# Mutating a minibinder against a VOC domain-containing protein

The target is a VOC domain-containing protein from Actinomycetes: MHRPIFVNLPVADVDRSRTFFTELGYTFNESFCNDTTLVVVLGDNLFAMLIQREVFDSFHPAQTADATKVKECVICLGVDSRDAVDALVERAIAAGGTAGDCEDEESMYGRSYNDPDGHSWQIFWFDTAADASDDISSRDPAAPAAP

The starting design is a 94-residue minibinder: HHEFEEQLEEELAEGGEVDPEIVEEAREIMEELLKLFNEFMKARKAGDKKEIRRLKERHRKAVRAFEKIEKKASKPLAELVQLFIDAVANVLFQ

Folding the sequences together gives this model.
């Protein structure tokens, strides 16, 4: 069992990344944010640590990938509804990200975006209620969308 | 910029019965860990390998200090300190 996860990503401009993810509605662990680092809270014990590229390069002898030119990974994040998928991705596009693929199937809905540094984020919802007894009365329709 | 102080106060309020002396020790450990995090990022940017080594030792000391109080802390407080330990380790030991 692992706790926590830190997804470390190189970014060209920490302030630009802060603006972008703020507009998406994310919060940050400000204790660990500084001029070279931004810690985005993705969920309980789930973090993206966005690290100035020059500092990131110093961690490893291998060449750091440039996500604006090559695709090395896609970070997939589950949310609570179709509307939450749309809301988050639309905010990303309005904030200056670029649209990626959309997948709309019977029990799954997903949309992706690329952030300003080219990192790919896929936002998805699985209708798990379709796999089990669907008790709509137990859901809270007023619950806020997950960040 | 005392966001962790607010987090600590919230954990103390929720924990209710945590020994104040343990809370103060946890606070001191977290303050050291924040100093380490910021000093490390500066040392990394500067390429100061000697400073990086010294910071790794200070991190190890902070971890040992937490181990002495971990079982006496409430679960939320221990998890908060562990998060600080892990955040520093995430950048320090790459």
């Amino acid at each position: 069992m692992h706790r926590p996860i830190f997804v470390n990503l190189p970014v060209a401009d920490v302030d630009r990344s802060r603006t972008f993810f703020t507009e998406l509605g994310y919060t940050f662990n400000e204790s660990f944010c500084n001029d070279t680092t931004l810690v985005v809270v993705l969920g309980d014990n789930l973090f993206a640590m966005l690290i100035q590229r020059e500092v990131f390069d110093s961690f490893h002898p291998a060449q750091t990938a440039d996500a604006t030119k090559v695709k090395e990974c896609v970070i997939c994040l589950g949310v609570d509804s179709r509307d939450a998928v749309d809301a988050l991705v639309e905010r990303a596009i309005a904030a200056g990200g670029t649209a990626g693929d959309c997948e709309d199937e019977e029990s799954m809905y997903g949309r992706s975006y690329n952030d300003p540094d080219g990192h790919s984020w896929q936002i998805f919802w699985f209708d798990t209620a379709a796999d089990a007894s669907d008790d709509i009365s137990s859901r809270d329709p007023a619950a806020p969308a997950a960040p | 910029h005392h966001e962790f102080e607010e987090q600590l106060e919230e954990e103390l309020a929720e924990g209710g019965e945590v020994d104040p002396e343990i809370v103060e020790e946890a606070r001191e450990i977290m303050e050291e860990l924040l100093k380490l995090f910021n000093e490390f990022m500066k040392a990394r940017k500067a390429g100061d390998k000697k400073e990086i080594r010294r910071l790794k030792e200070r991190h190890r000391k902070a971890v040992r200090a937490f181990e002495k109080i971990e079982k006496k802390a409430s679960k939320p407080l221990a998890e908060l300190v562990q998060l600080f330990i892990d955040a520093v380790a995430n950048v320090l030991f790459q």

The target site combines a hydrophobic patch, including F6, F32, F47 and M49, with a polar loop running through E30, S31 and N34 and a helix bearing V55, S58 and F59. The binder meets it mainly with helices 2 and 4. All structures and changes in binding described here are computed predictions, untested by measurement. Each step mutates the working design, the best variant so far, and is compared with it.

## Step 1: N38L

With N38L, the modelled interface deteriorates sharply. In binder helix 2, N38 hydrogen-bonds to target N34, which a leucine side chain cannot do. Losing this polar pairing is a plausible cause, although the variant has no reliable pose to inspect. N38 stays.

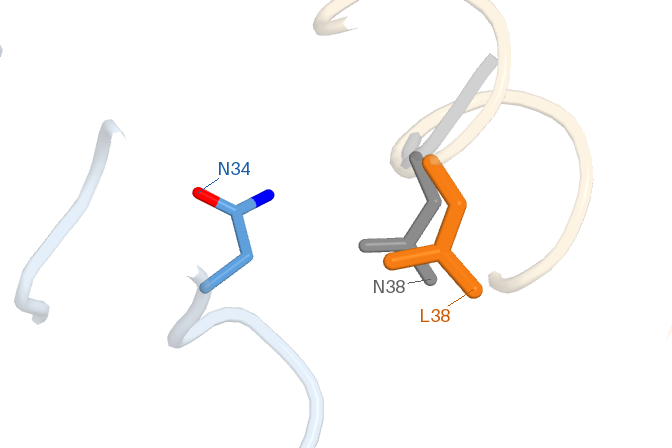
N38L near target N34, with the variant laid onto the earlier pose, the old side chain gray, the new one orange and the target residue blue. In every panel, a dashed line is a polar contact in that particular model; only those that persist from model to model count as bonds in the text.

## Step 2: V88L

V88L leaves the modelled interface essentially unchanged. The valine in helix 4 only grazes target F32, and leucine finds no lasting partner, suggesting a peripheral position. Binder K45 gains contact with target V55 without evident benefit, and V88 is retained.

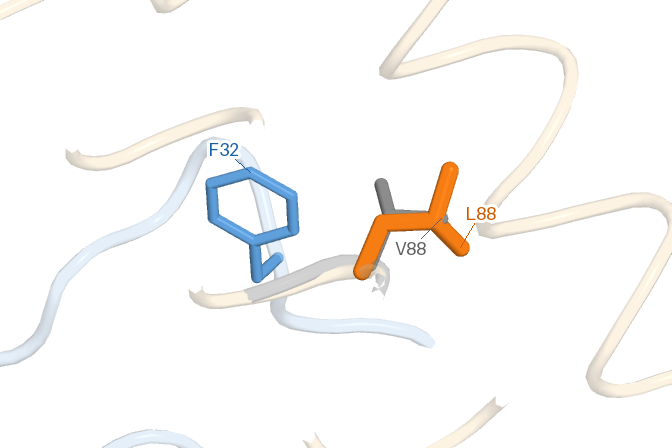
V88L beside target F32.

## Step 3: A87F

The modelled interface improves with A87F. Alanine in helix 4 reaches target F6 and F32, while phenylalanine keeps both and extends to N29, V39, F47 and M49. The ring probably fills hydrophobic space that a methyl group leaves empty. Elsewhere, binder K45 meets target V55, and binder R44 leaves target S58. A87F enters the working design.

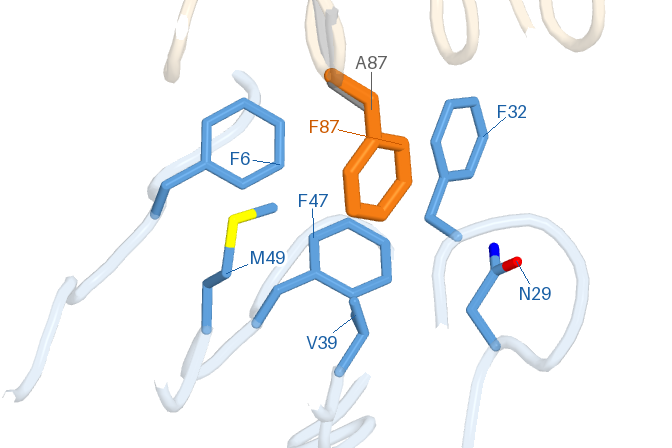
A87F among target F6, N29, F32, V39, F47 and M49.

## Step 4: R44L and F84I

When R44L and F84I are combined, the modelled interface deteriorates. In helix 2, L44 keeps arginine's contact with target F59 and adds V55, which binder K45 loses. In helix 4, I84 touches target F32 as phenylalanine did, while binder F87 loses target N29. Either the lost charge or the lost ring could matter, and neither mutation is kept.

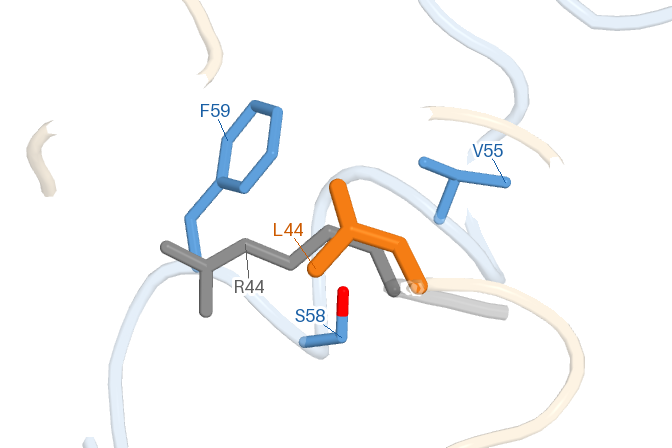
R44L with target V55, S58 and F59.

## Step 5: Q7E and F87M

Together, Q7E and F87M make little difference to the modelled interface. Q7 in helix 1 brushes target N29 and S31, and glutamate brushes only S31. M87 keeps all of phenylalanine's partners except target F47, suggesting that a long, flexible hydrophobic side chain can also serve here. The working design keeps Q7 and F87.

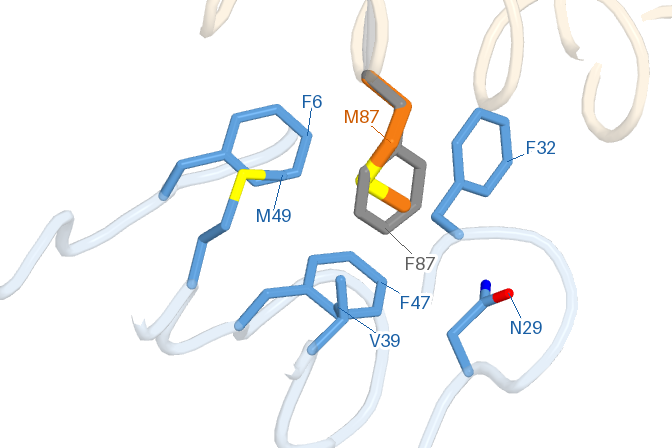
F87M among target F6, N29, F32, V39, F47 and M49.

## Step 6: L77F and L83F

The modelled interface deteriorates greatly under L77F and L83F, both in helix 4. Position 77 has no persistent target contact with either side chain. L83 rests against target F47, whereas F83 also reaches F6 and F32. Meanwhile, binder F87 loses target N29 and F47, and binder D86 loses target F6. The ring at 83 may crowd its neighbors, though this pair alone cannot assign the cause. Both mutations are dropped.

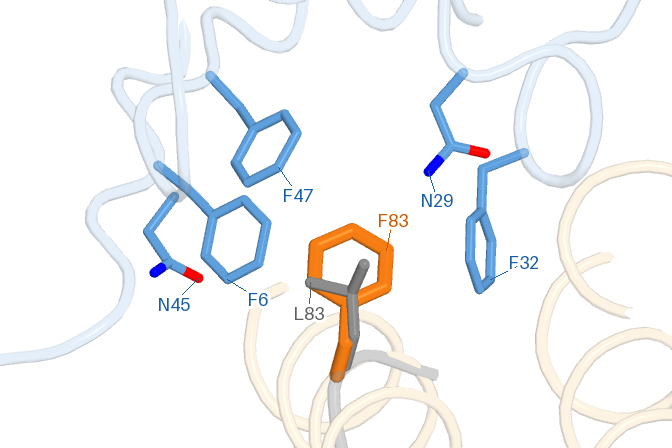
L83F with target F6, N29, F32, N45 and F47.

## Step 7: L34I

L34I improves the modelled interface. Both side chains lie against target S31 and F32 from helix 2, so the partners alone do not explain the gain. Isoleucine branches closer to the backbone and may adjust the fit, since binder F84 regains target S31 and binder R44 regains target S58. I34 is carried forward.

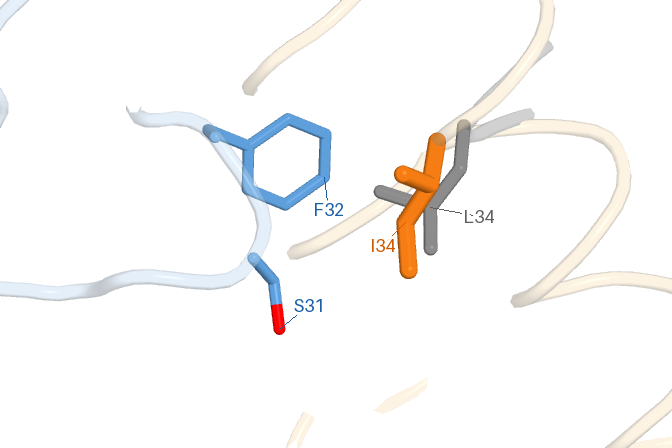
L34I beside target S31 and F32.

## Step 8: F84P

After F84P, the modelled interface deteriorates. Phenylalanine covers target S31 and F32, but proline touches only F32. Proline also lacks the backbone amide hydrogen used in helical bonding, so it may strain helix 4 as well as cover less surface. F84 remains.

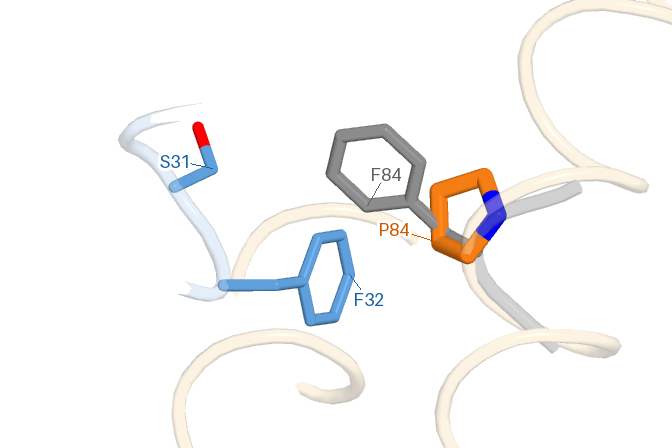
F84P beside target S31 and F32.

## Step 9: L83F

With L83F alone, the modelled interface deteriorates sharply. Leucine contacts target P4 and F47, and phenylalanine trades P4 for F6. Again, binder D86 loses target F6, and binder F87 loses target N29 and F47. This mutation therefore does harm without L77F, probably because the rings at 83 and 87, a helical turn apart, compete for the same patch. L83 is retained.

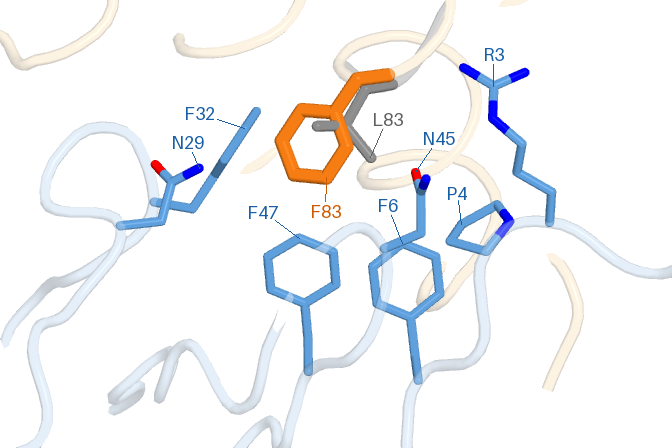
L83F with surrounding target residues, including P4, F6, N29 and F47.

## Step 10: E3T and E11A

Pairing E3T with E11A improves the modelled interface. In the binder's N-terminal loop, E3 skims target N29, while T3 skims E30 and S31. Position 11 in helix 1 has no stable target partner before or after.

The clearer changes are next door. Binder H2 gains a hydrogen bond to target T27 and pairs its backbone with that of target E30, while the backbone of binder F4 bonds to target S31. Removing negative charge may let the terminus settle beside the acidic E30. Both mutations are kept, though their contributions cannot be separated.

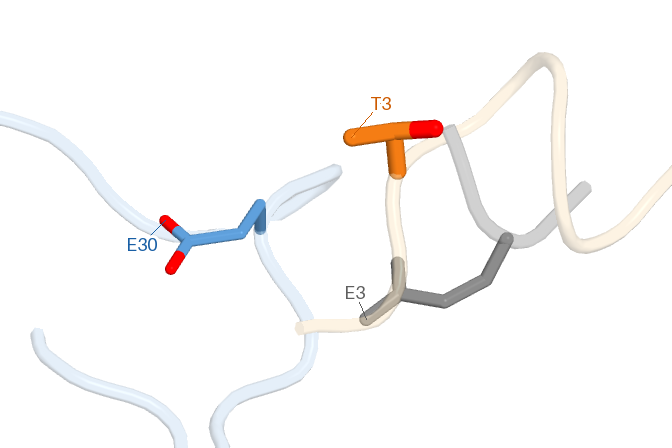
E3T near target E30, with the old binder laid onto the new pose.

## Step 11: F40A

With F40A, the modelled interface improves. F40 in helix 2 leans on target F59, whereas alanine makes no sustained target contact, so the contacts do not explain the result. One possibility is that the bulky ring hinders the fit against the target helix. A40 joins the working design.

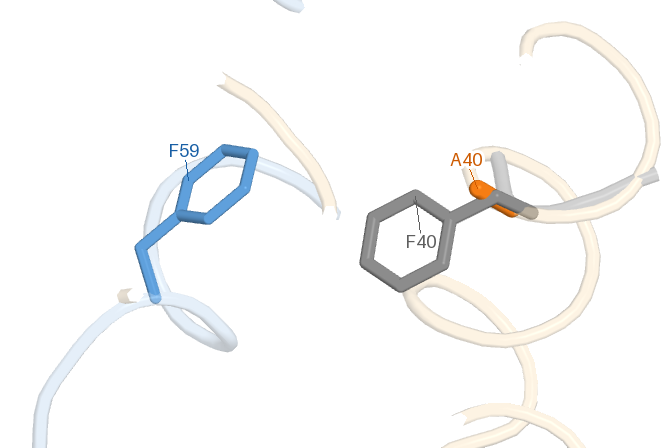
F40A beside target F59.

## Step 12: T3S

The modelled interface holds about level with T3S. Both small hydroxyl-bearing residues only graze target E30 and S31, so threonine's methyl group seems to matter little. Binder R44 loses a hydrogen bond to the backbone of target S58 at no clear cost. T3 stays.

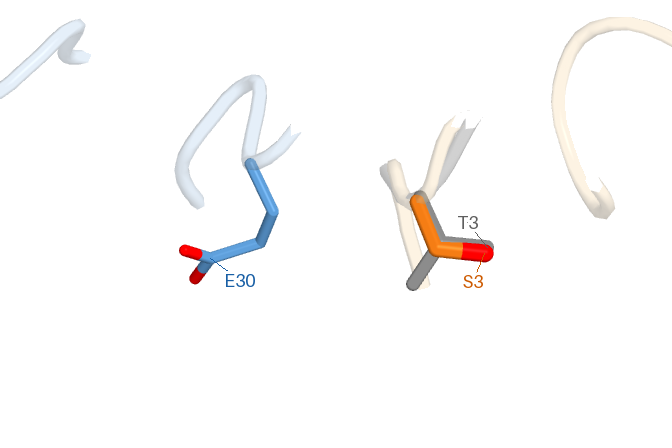
T3S near target E30.

## Step 13: V91R

V91R makes the modelled interface deteriorate severely. Arginine keeps valine's contact from helix 4 to target F59 and adds a hydrogen bond to target N8. However, binder M41 loses target V55, and binder R44 loses target S58. A long, charged side chain probably disturbs this largely nonpolar region more than the new bond can repay. V91 is retained.

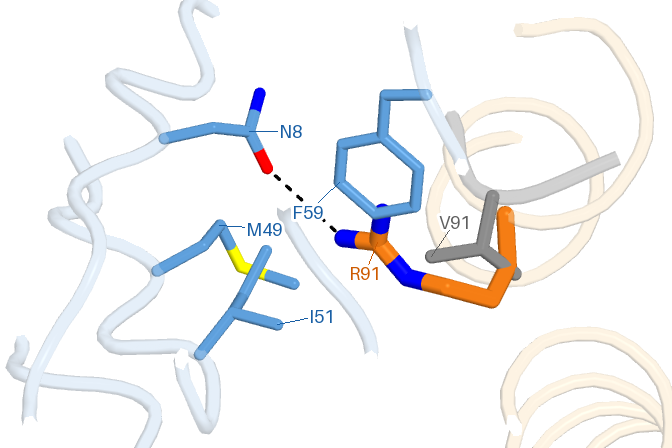
V91R with target N8, M49, I51 and F59.

## Step 14: V88Y and Q94L

Under V88Y and Q94L, the modelled interface deteriorates greatly. Y88 loses valine's faint contact with target F32, while the C-terminal L94 touches target F59 just as glutamine does. Binder V91 loses target F59, although binder R44 gains a backbone hydrogen bond with target S58. Disturbed packing around F59 may contribute, but neither mutation can be singled out, and both are discarded.

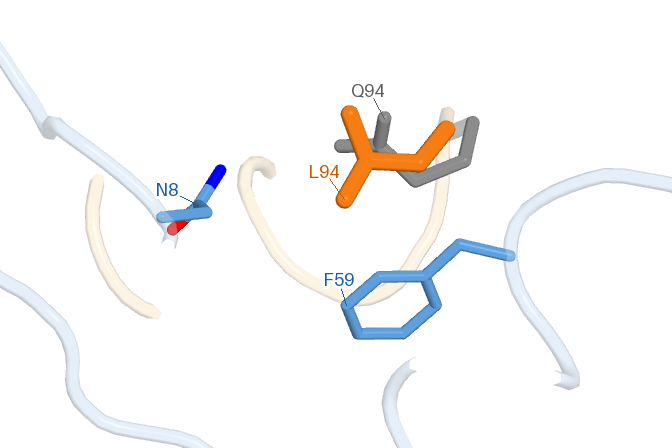
Q94L with target N8 and F59.

## Step 15: H2E and L83F

When H2E accompanies L83F, the modelled interface deteriorates sharply. E2 keeps histidine's backbone pairing with target E30 but loses the bonds to T27 and F28. F83 again exchanges target P4 for F6. Binder I34 and F87 lose target F32 and N29, respectively, and the salt bridge from binder E79 to target R3 disappears. Because L83F alone is already very damaging, the effect of H2E is uncertain. Neither is kept.

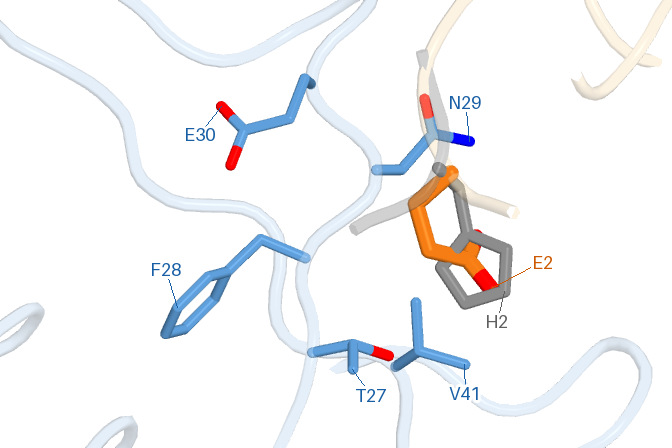
H2E with target T27, F28, N29, E30 and V41.

## Step 16: F87P

The modelled interface deteriorates severely with F87P. Proline retains target F6 and F32 but gives up N29, V39, F47 and M49. Contacts also lapse at binder H2, I34 and M41, and a new salt bridge from binder D86 to target R3 does not compensate. Proline probably both uncovers the hydrophobic patch and distorts helix 4. F87 stays.

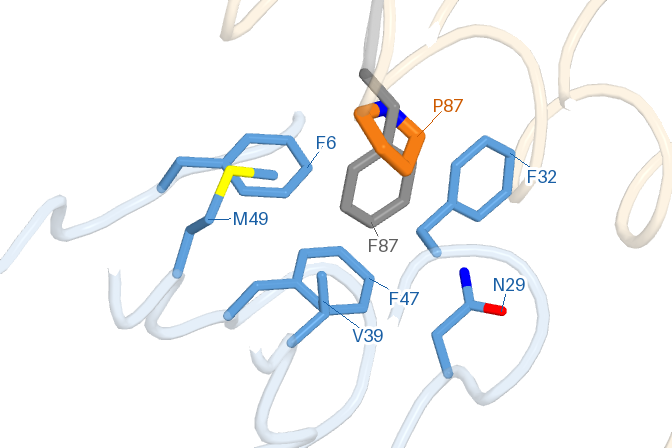
F87P among target F6, N29, F32, V39, F47 and M49.

## The final design: E3T, E11A, L34I, F40A and A87F

The best variant is the working design from step 11, whose modelled interface is greatly improved over the start: HHTFEEQLEEALAEGGEVDPEIVEEAREIMEELIKLFNEAMKARKAGDKKEIRRLKERHRKAVRAFEKIEKKASKPLAELVQLFIDFVANVLFQ

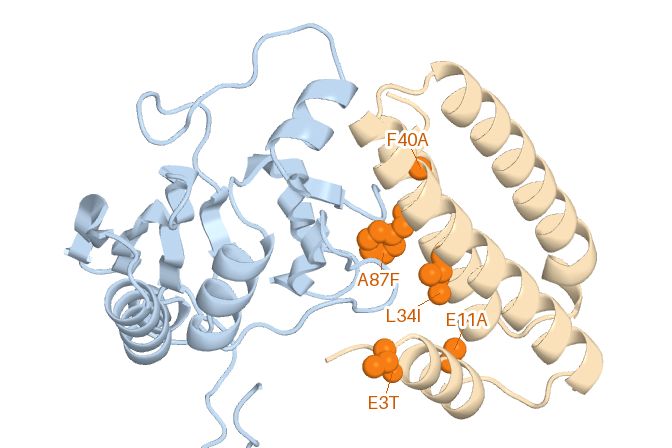
The final complex, with the target pale blue, the binder pale orange and the side chains that differ from the start as orange spheres.

## What this target wants from a binder

The predictions favor a large hydrophobic side chain at binder position 87, spanning target F6, F32, V39, F47 and M49. Phenylalanine serves well, and methionine appears comparable when paired with Q7E. Around it, they favor leucine at 83, isoleucine at 34, phenylalanine at 84 and compact, nonpolar valine at 91. Binder F37 and M41 add hydrophobic contacts, though neither is varied here.

At the rim, the favored design uses polar partners. Binder N38 bonds to target N34, and the binder's N terminus bonds along target T27 to S31, with uncharged residues at binder positions 3 and 11. Binder R44, E79 and N90 pair with target S58, R3 and N8, respectively.

Added bulk is no general remedy, since alanine outranks phenylalanine at binder position 40. The predictions argue against phenylalanine at 83, leucine at 38, arginine at 91, proline at 84 or 87, and the combinations R44L with F84I and V88Y with Q94L.